The target was a putative quinol monooxygenase from an unclassified Rhizobium, possibly a single domain of it.

Target sequence: MLMVTGTVRLMDGDATAFAADLDSLASAARGRPGNLFFSAEVHDGDVAGFCVVELWRDQPSLSGHLAARDTADFIKRWGEKMIADIRKYDVVNERMLIDRQD

Starting binder, a nanobody numbered sequentially along its chain: DVQLQESGGGLVQAGGSLRLSCAASGSTLSNHDVGWWRQAPGKEREFVARILMNLFTILADSVKGRFTISIDSAENTLALQMNRLKPEDTAVYYCFAGRRREYWGQGTQVTVSS

Modelled complex:
């Protein structure tokens, strides 16, 4: 299972349009094969910056999203002015937040 | 802190080629969104090329098909291969690396004579 998390921000330009396009991409991603979770929310105090959290079943599922037409269109539109600090992590041993000591 | 140093600029005839290089120290370039901008005399700085998230290559329309951007991970350098150069490509070219902070090189002059 892969976790993808970090921030994206816009150096300049139309922050409202960027937010709308990012929300549309997140909605599309949630319907994609192998997506387990996708959230893109305004980073605290930054109208042009977003915190992103994604969970993907496997690398082929994530690669499918990264190669998708809507992802490519988003990168084409915003890539000149966008800064992405996003990392991929292999995650294992999912369990409840609190460990029981029984 | 990241330090960026451009090289490979110079004078070239129209139709010729140049390869710009940007050496980075203080961090690994493949961990940054990297790119090239340029500024001609009396004009604003303009976008040339980027690599985002170590995957997505974006080129300005004016340079598509002529310029190629790449990272050499072994040398920790960003390269811009410029082919079929035109007088309109004459500018100072700046290397860029961005993550939490934005870092710029000091620039290298490219002059294309007709």
């Amino acid at each position: 299972m892969l976790m993808v998390t970090g921030t994206v921000r816009l150096m300049d330009g139309d922050a409202t349009a960027f937010a709308a396009d990012l929300d549309s991409l997140a909605s599309a991603a949630r319907g994609r094969p192998g997506n387990l979770f996708f959230s893109a929310e305004v980073h605290d105090g930054d109208v042009a910056g977003f915190c992103v959290v994604e969970l993907w079943r496997d690398q082929p599922s994530l690669s499918g999203h990264l190669a998708a037409r809507d992802t490519a269109d988003f990168i084409k539109r915003w890539g000149e002015k966008m800064i992405a600090d996003i990392r991929k992590y292999d995650v294992v041993n999912e369990r409840m937040l609190i460990d029981r000591q029984d | 802190d990241v330090q960026l140093q451009e090289s490979g600029g110079g004078l070239v005839q129209a139709g010729g080629s140049l390869r710009l290089s940007c050496a980075a120290s203080g961090s690994t370039l493949s961990n940054h969104d990297v790119g090239w901008w340029r500024q001609a005399p009396g004009k604003e700085r303009e976008f040339v090329a980027r690599i985002l998230m170590n995957l997505f290559t974006i080129l300005a329309d004016s340079v598509k098909g002529r310029f190629t951007i790449s990272i050499d991970s072994a040398e920790n350098t960003l390269a811009l291969q410029m082919n079929r150069l035109k007088p309109e490509d004459t500018a100072v070219y700046y290397c860029f690396a961005g993550r939490r902070r934005e870092y710029w090189g000091q620039g290298t002059q490219v002059t294309v004579s007709s």

All structures and outcomes here were computed, and none was confirmed by experiment.

## Step 1: G98->A

G98->A, placed in the starting binder, left predicted binding where it was. This CDR3 glycine had only grazed target I83. Alanine's methyl group rested against that side chain, and binder L52 picked up a contact with target M82. There was apparently room for a methyl but little to gain from it, and G98 stayed.

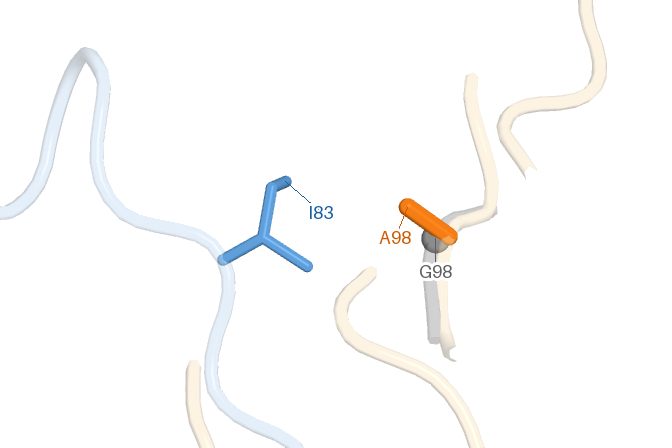
G98->A beside target I83, with the old side chain in gray, the new one in orange and target residues in blue. Throughout, dashed lines are the polar contacts of just the one model drawn; the text goes by what most predictions agree on, which may be fewer bonds.

## Step 2: R100->K

Following R100->K, the complex showed improved predicted binding. Both residues formed a salt bridge from CDR3 to target D85, so the contacts did not explain the gain. Lysine's compact charged tip may have fitted there more easily than arginine's broad one. This variant became the running best.

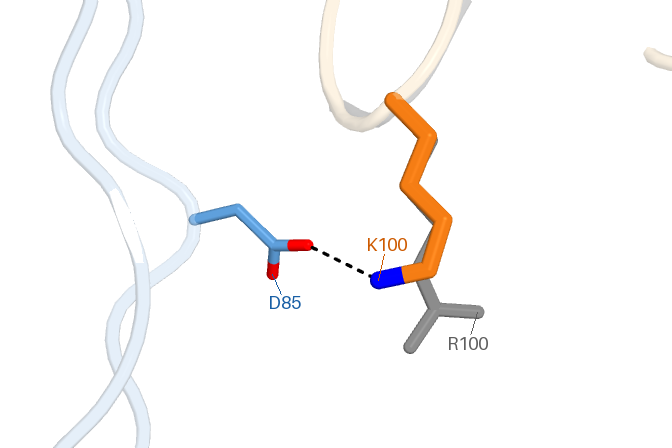
R100->K with target D85.

## Step 3: L55->E

The L55->E variant was predicted to bind more tightly than the running best. Neither residue at this CDR2 position made a lasting contact with the target. Glutamate generally suits a water-facing site better than leucine, but that is only a possible reason. E55 was carried forward alongside K100.

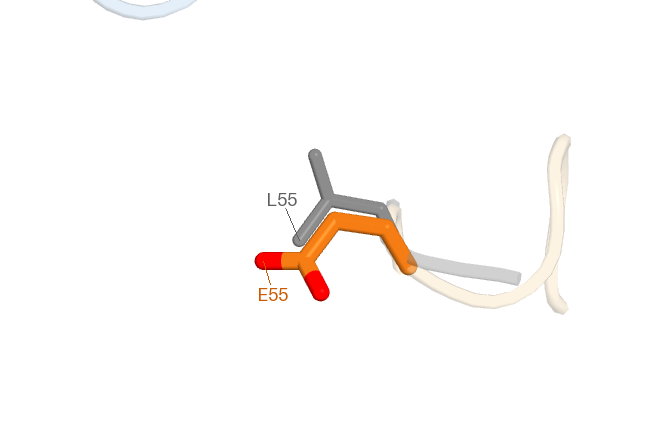
L55->E, with no target residue near enough to be drawn.

## Step 4: F96->E

The predicted outcome for F96->E, against the running best, was a large loss. The phenylalanine in CDR3 had lain against target M11 and I83, two hydrophobic side chains, whereas glutamate held on to nothing. Binder R99 also lost its backbone hydrogen bond to target R9, and binder E102 lost its salt bridge to the same arginine. Putting a charge at this nonpolar patch probably unsettled the surrounding loop. F96 was retained.

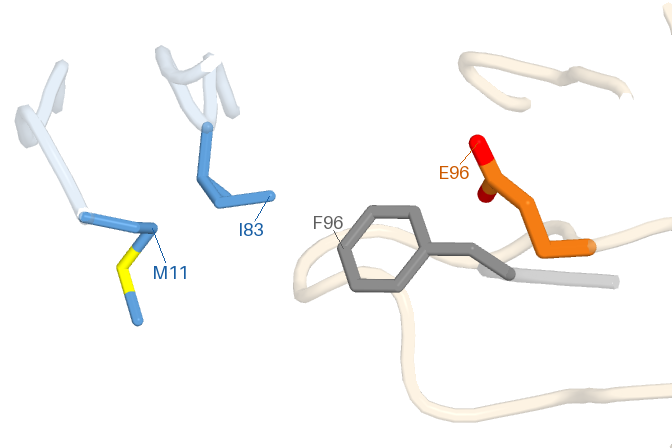
F96->E with target M11 and I83.

## Step 5: R50->H

R50->H, placed in the running best, shifted predicted binding sharply for the worse. From CDR2, the arginine had hydrogen-bonded to the backbone of target G79, E80 and M82, where a helix gives way to a loop and then a strand, and it had also leaned on E80. With histidine, the complex could not be modelled reliably. Histidine is shorter and usually neutral, so it probably could not serve that cluster of backbone oxygens. R50 stayed.

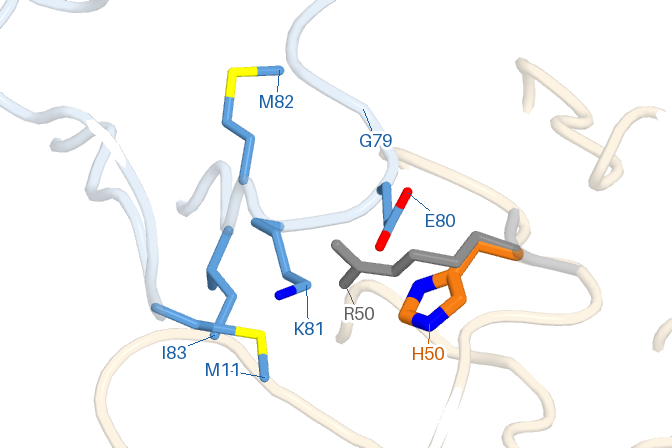
R50->H, laid onto the earlier design's pose, with target G79, E80, M82 and their neighbors.

## Step 6: T57->V

Following T57->V, the complex showed essentially unchanged predicted binding. Valine resembles threonine in shape, with a methyl in place of the hydroxyl, and neither residue engaged the target steadily from this part of CDR2. The mutation was not adopted.

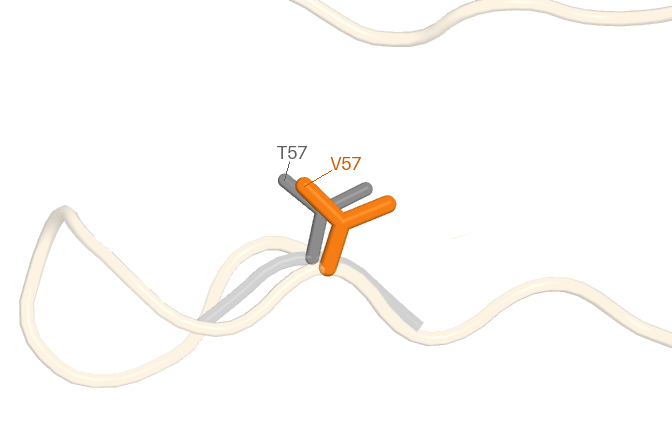
T57->V, with no target residue within drawing range.

## Step 7: K100->Y

The K100->Y variant was predicted to bind far less tightly than the running best. Lysine's salt bridge to target D85 disappeared, and tyrosine merely brushed target R9 and D85. Since arginine and lysine had both made the bridge, positive charge seemed to be what this position needed. K100 was kept.

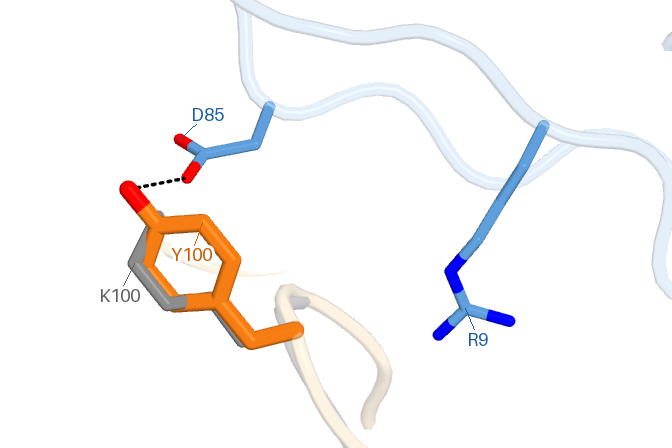
K100->Y with target R9 and D85.

## Step 8: D33->N + R50->G

For D33->N + R50->G, the predicted outcome against the running best was a heavy loss. Binder D33, in CDR1, had sat against target A84 and hydrogen-bonded to its backbone, while glycine at 50 removed the side chain that bonded to target G79, E80 and M82. No dependable binding arrangement emerged. Losing R50 might have sufficed, given step 5, but the effect of N33 could not be separated out. Neither mutation was kept.

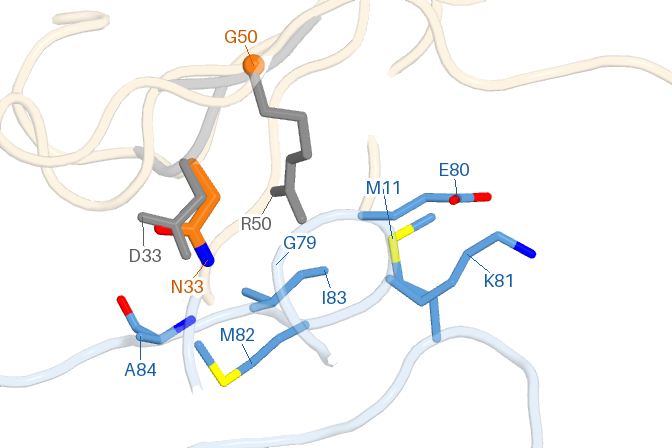
D33->N + R50->G, laid onto the earlier design's pose, with target G79 through A84 and M11.

## Step 9: R99->D

R99->D, introduced into the running best, shifted predicted binding unfavorably. This CDR3 arginine had lain along target D85 and formed a salt bridge with it, despite the like charge of target R87 nearby. Aspartate preserved only the backbone hydrogen bond to target R9. The pairing with D85 was apparently worth more than any relief from repulsion by R87, and R99 remained.

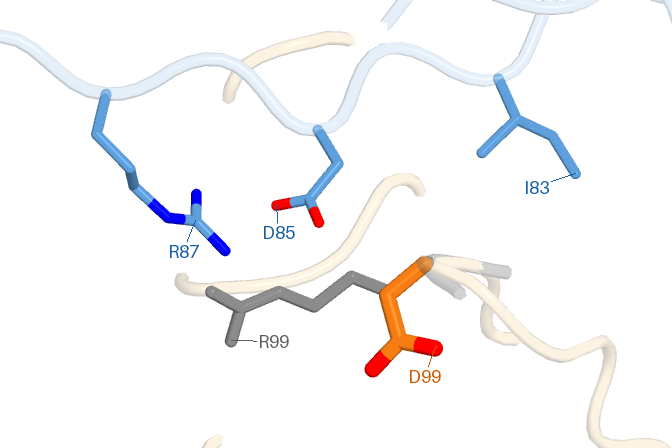
R99->D with target I83, D85 and R87.

## Step 10: R50->K + F96->L

Following R50->K + F96->L, predicted binding was about the same. Lysine reproduced arginine's hydrogen bonds to the backbone of target G79, E80 and M82, along with its contact with E80. Leucine still met target M11 but no longer I83. Binder D33 gained a contact with that isoleucine, while binder L52 lost its contact with target G79.

Read alongside steps 4 and 5, this suggested that a long positive side chain at 50 and a hydrophobic one at 96 mattered more than the exact residues, although the two mutations could have offset each other. The running best did not change.

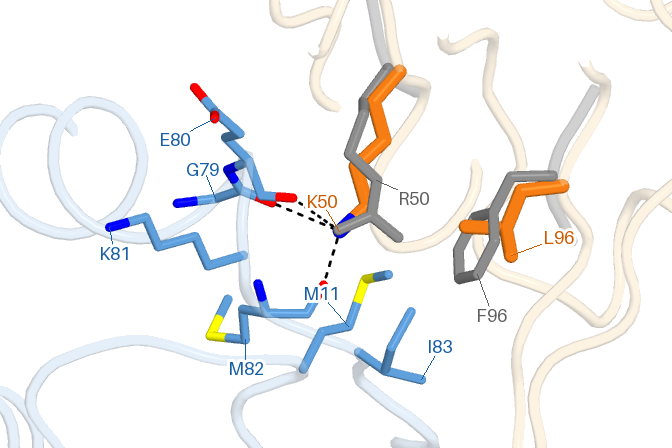
R50->K + F96->L with target M11 and G79 through I83.

## Step 11: L52->Q + I58->F

The L52->Q + I58->F variant was predicted to bind much less tightly than the running best. Both original CDR2 residues had nestled against target G79, whose lack of a side chain lets neighbors come close to the helix. The variant could not be placed on the target with confidence. Glutamine's polarity, phenylalanine's bulk or both may have spoiled that close fit, and the pair was dropped.

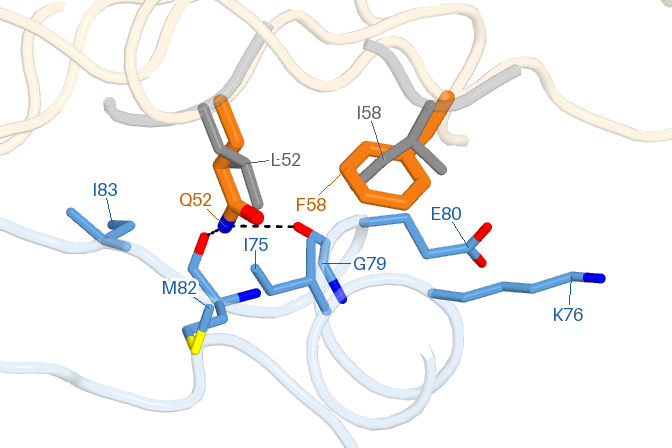
L52->Q + I58->F with target G79 and nearby residues, including I75, K76 and E80.

## Step 12: F56->M + I58->F

Measured against the running best, the predicted outcome for F56->M + I58->F was a large loss. In CDR2, F56 had covered target I75 and I58 had met target G79, on the same helix. Again the modelled arrangement was unreliable. The mutation shared with step 11 cast suspicion on a large ring at 58, but I58->F was never tried alone, and losing the ring at 56 could also have hurt. Both were discarded.

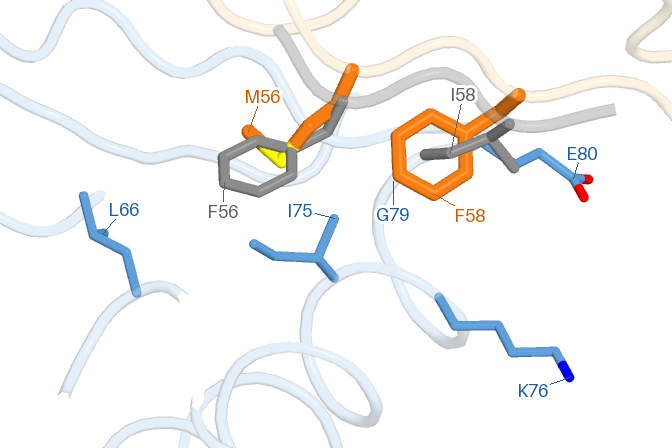
F56->M + I58->F with target L66, I75, K76, G79 and E80.

## Step 13: M53->L + R101->D

M53->L + R101->D, placed in the running best, strongly weakened predicted binding. In CDR2, leucine kept methionine's contact with target A84 and added one with I86. In CDR3, R101 had only skimmed target R9, and aspartate made no steady contact. Elsewhere, binder L52 left target G79 and binder K100 lost its salt bridge to target D85. A new negative charge beside K100 may have disturbed that bridge, though either mutation could have been responsible. Neither was carried forward.

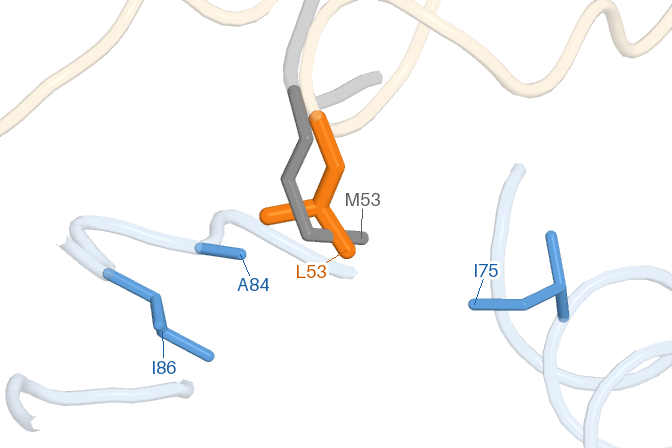
M53->L with target I75, A84 and I86.

## Step 14: R99->Y

Following R99->Y, the complex showed severely impaired predicted binding. Tyrosine lay against target D85 and R87, but both the salt bridge to D85 and the backbone hydrogen bond to target R9 were gone. Aspartate had kept that hydrogen bond in step 9 and cost less, so the ring may have displaced the loop as well as removing its charge. R99 stayed.

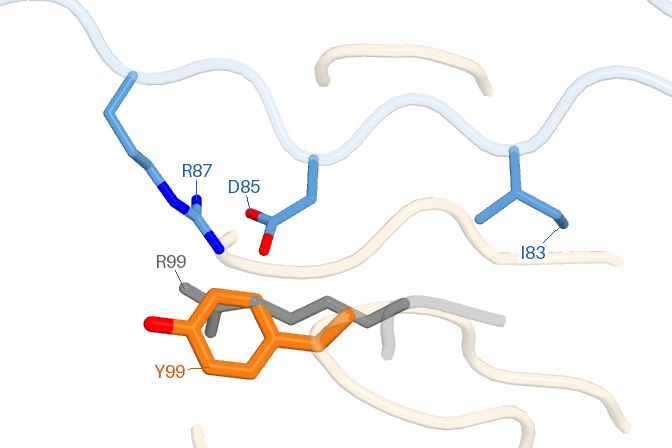
R99->Y with target I83, D85 and R87.

## Step 15: N31->D + I58->V

The N31->D + I58->V variant was predicted to bind more tightly than the running best. In CDR1, aspartate kept asparagine's backbone hydrogen bond to target R87 and brought a negative charge near it, although no salt bridge appeared. In CDR2, the smaller valine traded isoleucine's contact with target G79 for light touches on I75, K76, G79 and E80. Better charge matching or reduced crowding could have helped, but neither mutation could be credited alone. Both joined the running best.

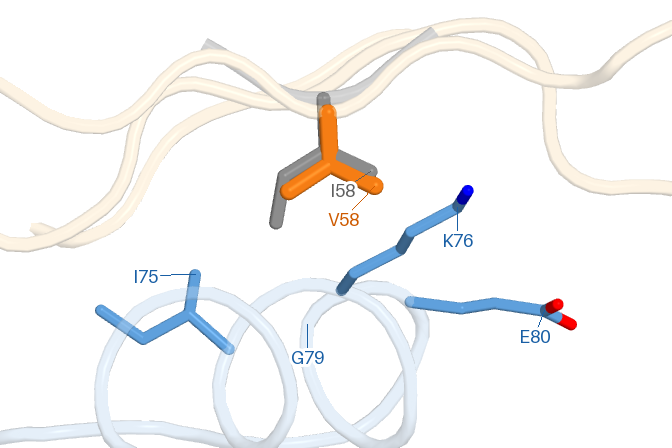
I58->V with target I75, K76, G79 and E80.

## Step 16: F56->L + R101->Q

The predicted outcome for F56->L + R101->Q, relative to the running best, was a loss. Leucine still rested on target I75, and glutamine grazed target R9 much as arginine had, so the contacts offered no clear explanation. Less hydrophobic surface at 56 or the missing charge at 101 may have mattered. Both mutations were set aside.

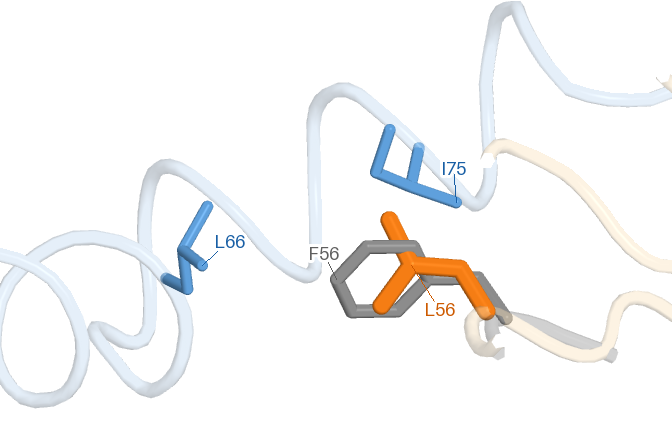
F56->L with target L66 and I75.

## The resulting design

The best design overall came from step 15 and carried N31->D + L55->E + I58->V + R100->K. Its interface was modelled with confidence, and its predicted binding was far better than that of the starting binder.

Final sequence: DVQLQESGGGLVQAGGSLRLSCAASGSTLSDHDVGWWRQAPGKEREFVARILMNEFTVLADSVKGRFTISIDSAENTLALQMNRLKPEDTAVYYCFAGRKREYWGQGTQVTVSS

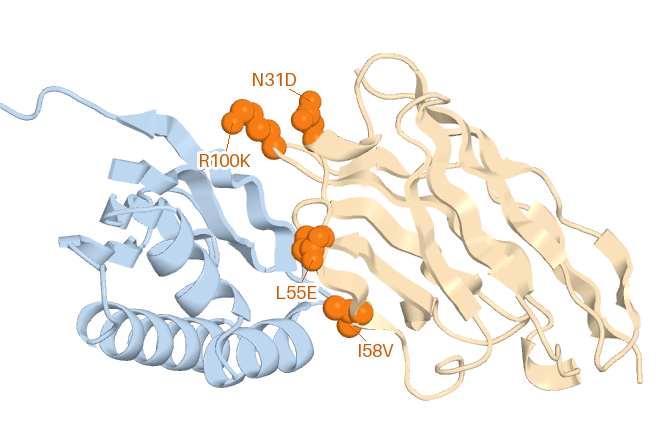
The whole final complex, with the target in pale blue, the binder in pale orange and the side chains that differ from the start as orange spheres.

## What this target wants

The predictions favored a long, positively charged side chain at binder position 50 to bond with the backbone of target G79, E80 and M82. They also favored positive charges facing target D85, with arginine at 99 and lysine ahead of arginine at 100. Position 96 needed a hydrophobic side chain for target M11 and I83, a patch that binder W37 and E102 also touched in the final model.

Around these, the favored design kept nonpolar binder residues F56, L52, F47 and M53 against target I75, G79, E80 and A84, respectively. Binder D33 hydrogen-bonded to the backbone of target A84, and the binder's backbone reached target R87 from position 31 and target R9 from 99 and 100. Binder E102 added a salt bridge to R9. Glutamate was preferred to leucine at 55, without any steady contact.

The predictions argued against a short side chain at 50, a negative charge at 96, and giving up the positive charge at 99 or 100, especially for tyrosine. With less certainty, because they were changed only in pairs, they also discouraged a bulky ring at 58 and replacing F56 or R101.